Side-chain substitutions in a minibinder against a DUF3421 protein

The target was a DUF3421 domain-containing protein from Macrostomum lignano.

Target sequence: MSTFKSSGGKGVDLCLSWVNAANGEIPAGAVSIGGDVFVARCFSDGELLPGKVAAGHNSCYAPYDGEEKCCDTYQVLCETCNHGLTGGPGFEWVAWSGNTAPKHALISGSDQGRPLYVAKANIDGEWCAGKYIPDYGKAYFSCGGAEHEKEDDFEVLVMCTRSG

Starting binder sequence: MEEKIEEAKEAFKKAREENPDAETVVIRLILDGEILVRDLQLNIDEDDDVDEVFEEGKKAIKEKAEYFKEKGVDVSLKYSVYKGPELLEESN

Predicted complex (target, then binder):
Amino acid sequence: MSTFKSSGGKGVDLCLSWVNAANGEIPAGAVSIGGDVFVARCFSDGELLPGKVAAGHNSCYAPYDGEEKCCDTYQVLCETCNHGLTGGPGFEWVAWSGNTAPKHALISGSDQGRPLYVAKANIDGEWCAGKYIPDYGKAYFSCGGAEHEKEDDFEVLVMCTRSG
Amino acid sequence: MEEKIEEAKEAFKKAREENPDAETVVIRLILDGEILVRDLQLNIDEDDDVDEVFEEGKKAIKEKAEYFKEKGVDVSLKYSVYKGPELLEESN
């Protein structure tokens, strides 16, 4: 097992950063979920919404209120630590369901006090990123111009638990 | 700004008096009261030293906050304390 510690070391994970981007830009180190799709978030409708940006597209797409929201400016989740020295990423994807959150799950935003966790799933052959809301027991994804919801068969992004 | 981080630490410690399993603090650096520039998540397990975690968190956000303050930009910090997905405390 790798013994790498982030610069925070003591329960602070500095290996992941939200990097500002716009108009289809995908910064170096972007966290991929497959199919040239990357984890992103954008501010829309008064909320900071997790979603996706895909190679060849110009916008971040995030689920909200039954719709796919489209944002030309957004932030991309990026790895910023040197994985070559430690042999491991600063995060993992955990299969999840229910009304709780995995320990150390990344909180990417909130919706009126509810934390929004980062989720991914493959929906009809397409890799999608979105949000998991434990209160509702569901994850939501932007896919094909619409919001999709899932009660299971999704993964939640969890920050590295290696203590310093 | 350091005052707000100390406020967050005291809020977390107080939250743990009623909720021993509280474990997450999110600190957000905000420009002009509106623009989120950085957020920092502190994952504080039961055997972690709370003072050390907050000291590292302060170090991690201080340089960016000071950069903007030197440019005369209004900078504020906000924090939230969680027990899993349950919000226990949030700054103004």

All structures here were modelled, and every effect on binding is a prediction drawn from them rather than a measurement.

The first mutant, P85M, was predicted to bind far worse than the starting design, which served as the initial template (the best design so far). In a binder loop, P85 had rested against target Y117 and P134. Methionine kept these contacts and added target T100, but binder E52 lost its salt bridge to target K10. Proline's rigidity may have mattered more than extra reach.

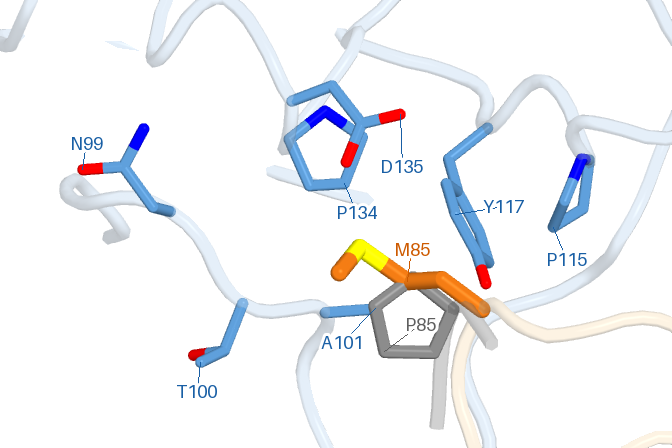
P85M beside target T100, Y117 and P134, with the old side chain in gray, the new one in orange and target residues in blue. The close-ups each come from a single predicted structure, whose polar contacts are dashed; the text follows the consensus of the predictions, so the two can differ.

With Q41M, the binder was expected to bind the target much less readily. From the binder's second strand, Q41 had hydrogen-bonded to the backbone of target A105 and I107 and lain against M159. The mutant could not be placed reliably on the target, probably because methionine lacks the amide that made those bonds.

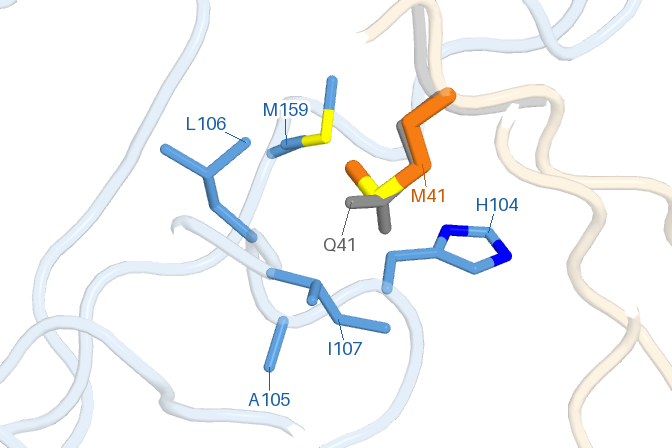
Q41M laid onto the template's pose, near target A105, I107 and M159.

As for Y82V, the binder ended up far worse in predicted binding. Y82, on the third strand, had covered target I107 and P115. Valine still touched both, but the binder shifted and its P85 lost contact with target Y117. The large ring may have been needed to seat this end of the interface.

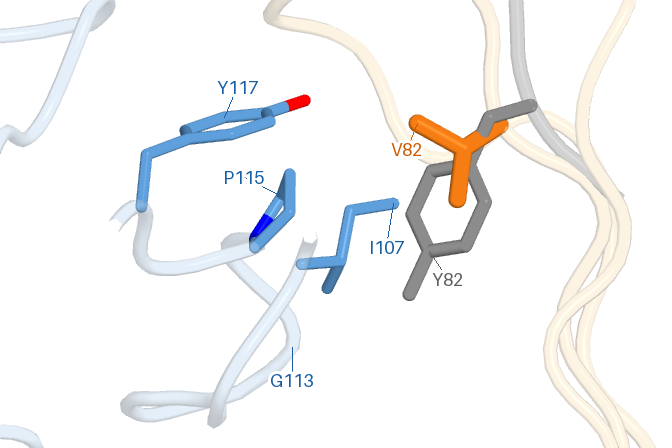
Y82V with target I107, P115 and Y117.

The prediction for L40E was weaker binding. On the second strand, L40 had lain against target V12, whereas glutamate only grazed L14. The backbone hydrogen bond between binder N43 and target G11 also disappeared. A charge probably suited this nonpolar patch poorly.

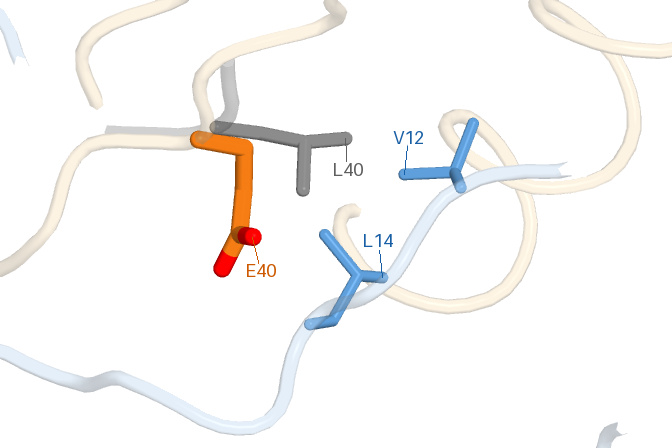
L40E with target V12 and L14.

Carrying Y82E, the binder was modelled as binding much less readily. Tyrosine's contacts with target I107 and P115 gave way to no dependable arrangement of the two proteins. Together with the valine mutant, this suggested a need for a broad, largely nonpolar side chain here.

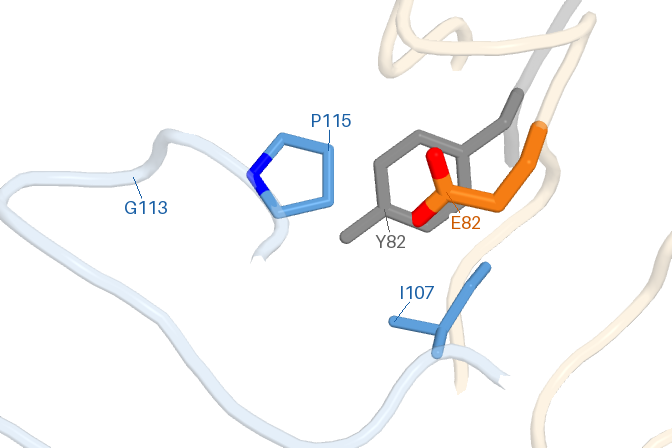
Y82E with target I107, G113 and P115.

P85R left the binder far worse in computed binding. Proline had fitted against target Y117 and P134, but with arginine the binder's position became uncertain. Two long, flexible replacements, one neutral and one charged, had now fared badly, consistent with a loop that depended on the compact proline ring.

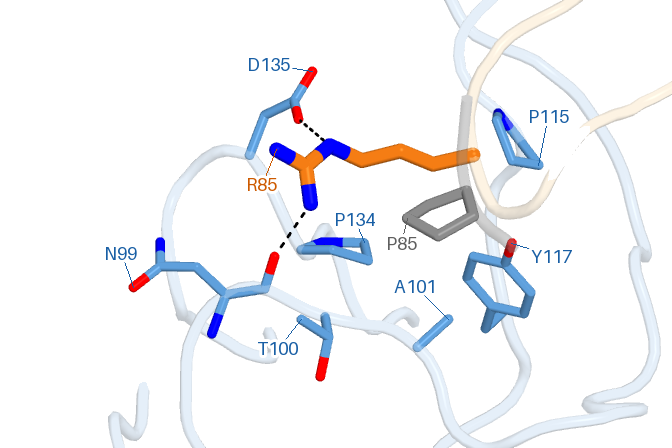
P85R with target T100, Y117 and P134.

For R28K, the predicted result was little difference. R28, on the first strand, had no consistent partner on the target, and lysine merely brushed target S110. Binder E52 lost its salt bridge to target K10 at no evident cost, so that bridge seemed dispensable. The template was unchanged.

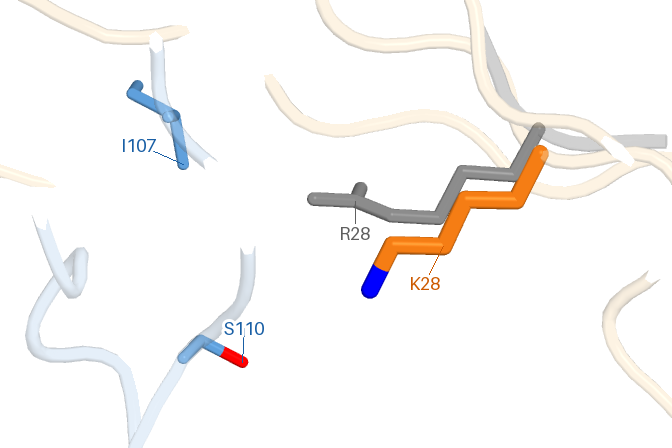
R28K near target I107 and S110.

With E56N, the binder was predicted to bind more readily. From the second helix, E56 had only skimmed target S7, K10 and V12. Asparagine settled against G9 and V12 and hydrogen-bonded to the backbone of K10. Binder D48 also gained contact with target K10, while binder L42 left target V12 and the E52 salt bridge was lost. The shorter, neutral amide probably fitted this glycine-rich target loop more closely. The mutant became the template.

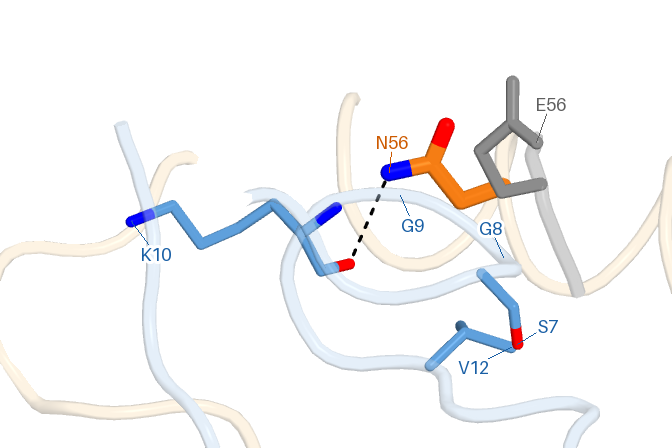
E56N with target G9, K10 and V12.

As for V26N, modelled binding ended up worse. On the first strand, V26 had pressed against target I107, which asparagine hardly reached. Contact with target V12 also passed from binder N56 to L40. A small polar side chain apparently gave the isoleucine too little hydrophobic cover.

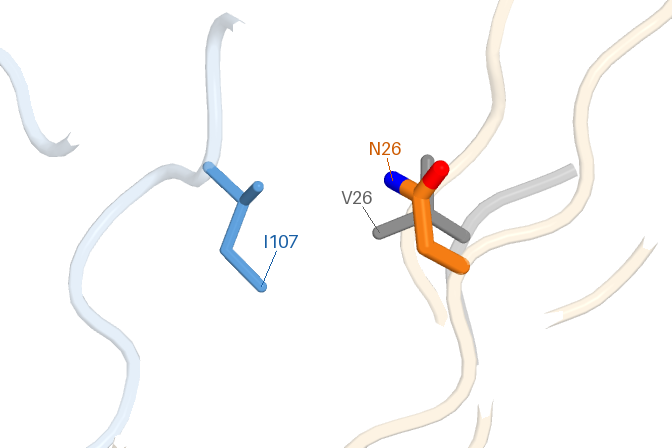
V26N beside target I107.

The call on E52I was no real change in predicted binding. In this template, E52 on the second helix made only slight contact with target K10. Isoleucine found no regular partner, although binder L40 gained contact with target V12. The position seemed to contribute little, and the substitution was not kept.

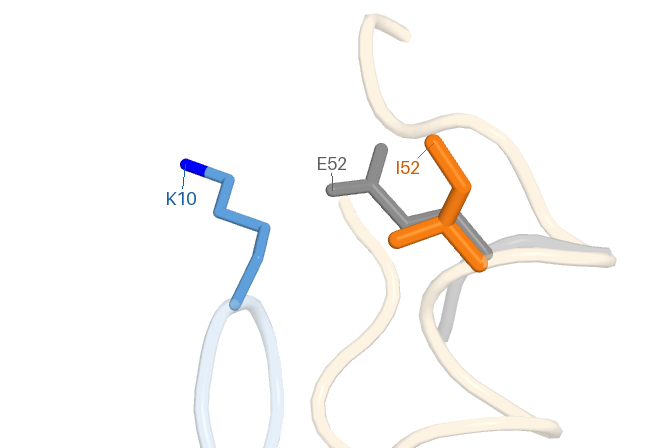
E52I near target K10.

Bearing Q41L, the binder was expected to bind far less readily, and no trustworthy complex emerged. Like methionine, leucine could not replace glutamine's side-chain hydrogen bonds to the backbone of target A105 and I107. Hydrophobic contact alone appeared insufficient at this position.

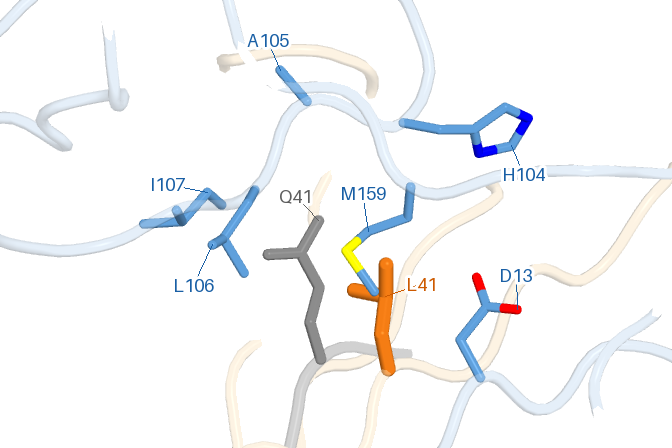
Q41L with target A105, I107 and M159.

With E63L, the binder came out better in predicted binding. At this position on the second helix, both glutamate and leucine only grazed target L14, while binder N43 gained a hydrogen bond to target T161. Removing a charge near a leucine may have helped, but the local contacts did not explain the gain. This mutant became the template, carrying E56N/E63L.

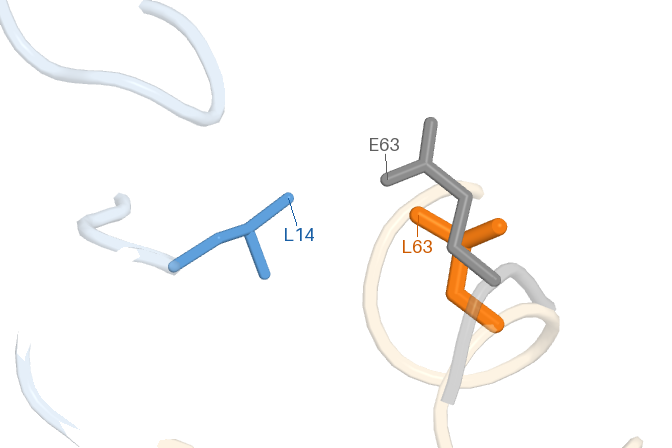
E63L near target L14.

The prediction for N43E was far weaker binding. N43, on the second strand, had made a backbone-to-backbone hydrogen bond with target G11, lain against H104 and hydrogen-bonded to T161. Glutamate kept the G11 and H104 contacts and reached M159 but lost the T161 bond, while binder Q41 gained packing against target I107. These modest changes hardly accounted for so large a drop; confining a negative charge in the interface may have been costly.

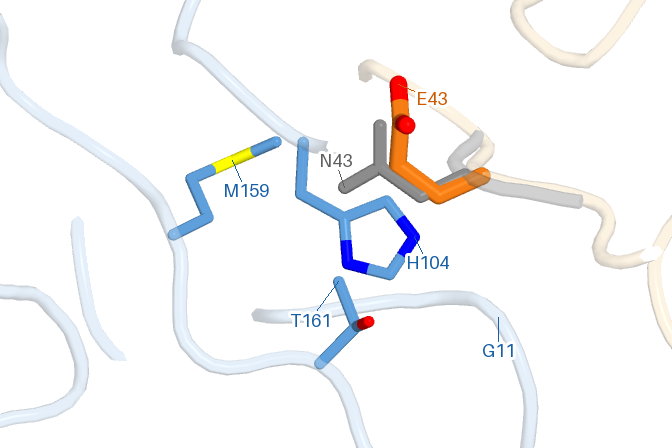
N43E with target G11, H104, M159 and T161.

Given D39N, the binder was computed to bind less readily. D39, on the second strand, had formed a salt bridge with target R41. Asparagine hydrogen-bonded to that arginine and to the backbone of target I107. Elsewhere, binder V53 gained contact with target G11, and binder N43 lost its bond to target T161. Neutral hydrogen bonds apparently did not make up for the charge pair.

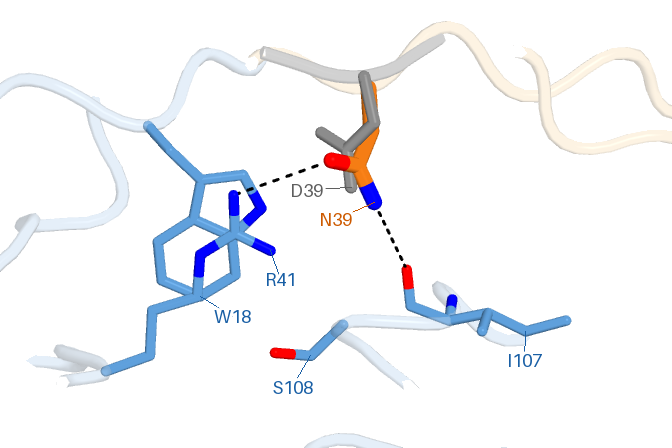
D39N with target R41 and I107.

As for V26Y, the binder ended up with better predicted binding. Valine had contacted only target I107; tyrosine kept that contact, extended over G109 and hydrogen-bonded to its backbone. Binder R28 now bonded to target S110, and binder I35 and Q41 lay against target F43 and I107, respectively, although the N43 bond to target T161 was lost. Tyrosine seemed to supply the nonpolar surface that asparagine had lacked, together with a well-placed hydroxyl. The substitution joined E56N/E63L in the template.

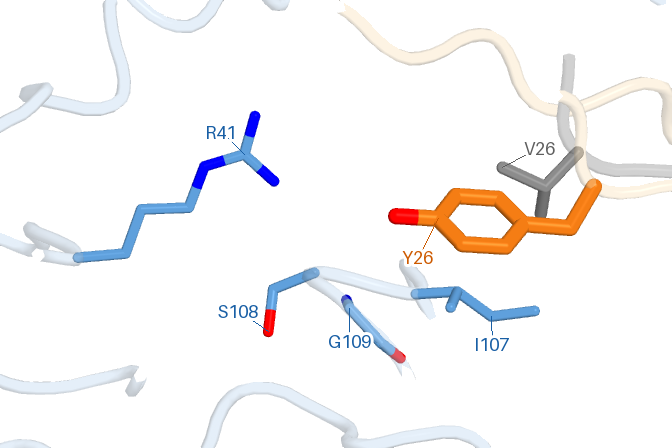
V26Y with target I107, S108 and G109.

The verdict on D45G was far worse predicted binding. From a binder loop, D45 had formed a salt bridge with target K103 and a hydrogen bond with H104. Glycine kept neither, and binder V53 also lost contact with target K10. Removing the carboxylate probably released an anchor, and glycine may have loosened the loop as well.

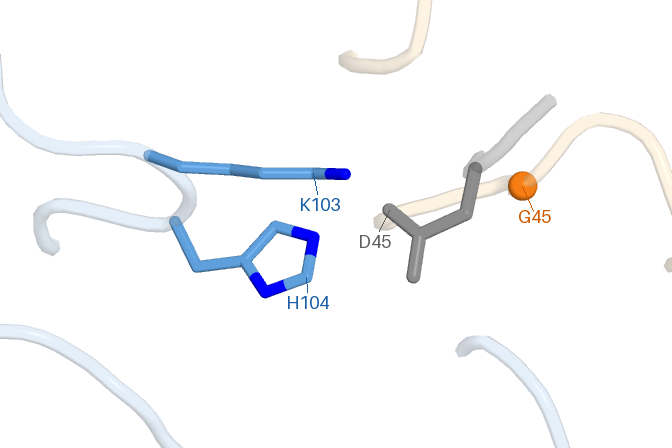
D45G with target K103 and H104.

With R28H, the binder was expected to bind much less readily. R28 now hydrogen-bonded to target S110, and the histidine mutant could not be positioned with any certainty. Because lysine had been tolerated earlier, a long, positively charged side chain may be what suits this site, although that comparison involved a different template.

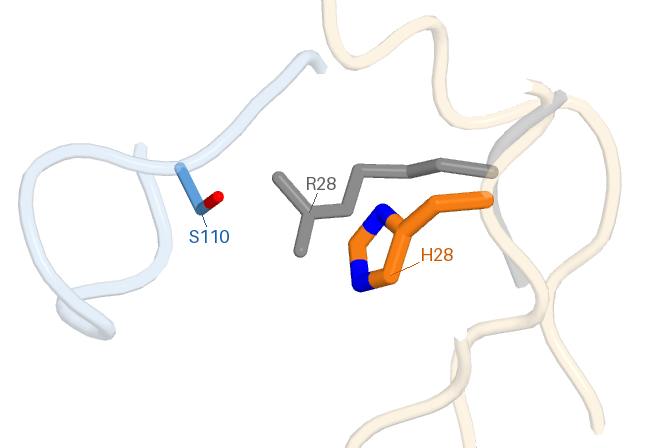
R28H laid onto the template's pose, near target S110.

Y26W left the binder far worse in modelled binding, with no reliable placement on the target. Y26 had covered target I107 and G109 and bonded to the G109 backbone. Tryptophan lacks the hydroxyl, but so did the tolerated valine, so the bulk of its double ring was the likelier problem.

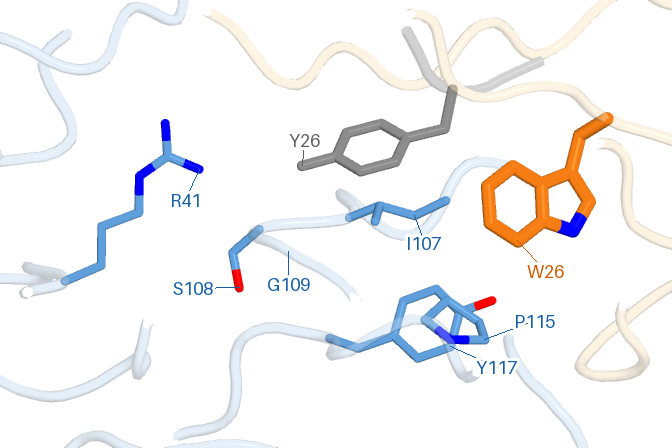
Y26W laid onto the template's pose, near target I107, S108 and G109.

The best design overall was V26Y/E56N/E63L. It was predicted to bind far better than the starting design, and its interface was modelled with confidence.

Final binder sequence: MEEKIEEAKEAFKKAREENPDAETVYIRLILDGEILVRDLQLNIDEDDDVDEVFENGKKAIKLKAEYFKEKGVDVSLKYSVYKGPELLEESN

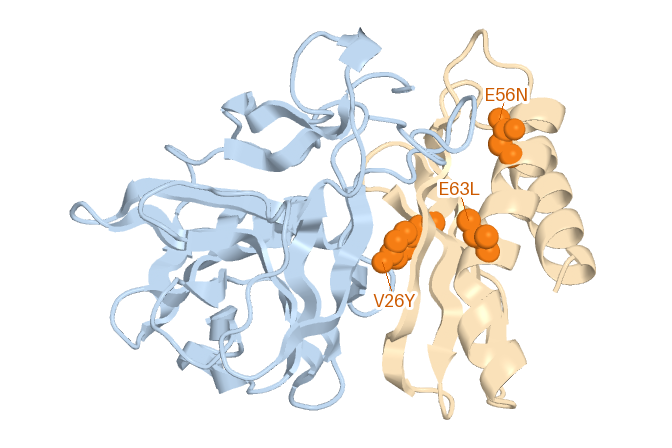
The whole final complex, with the target in pale blue, the binder in pale orange and side chains that differ from the start as orange spheres.

For this target, the predictions favored a binder whose second strand and adjoining loop supplied specific polar partners: an acid at position 39 for target R41, glutamine at 41 for the backbone of target A105 and I107, asparagine at 43 beside target G11 and H104, and aspartate at 45 for target K103 and H104. Around target I107, they favored tyrosines at binder positions 26 and 82, combining ring packing with hydrogen bonds to the backbone of target G109 and G113. Proline was preferred at 85, near target P134, and arginine suited 28, near target S110.

Along the target stretch from G9 to L14, the models preferred a short neutral amide at binder position 56 and leucine over glutamate at 40 and 63, while 52 tolerated change. They argued against hydrophobic replacements at 41, removing the charge at 39 or 45, and glutamate at 43. They also disfavored valine or glutamate at 82, long flexible side chains at 85, histidine at 28, and either a small polar residue or an oversized ring at 26.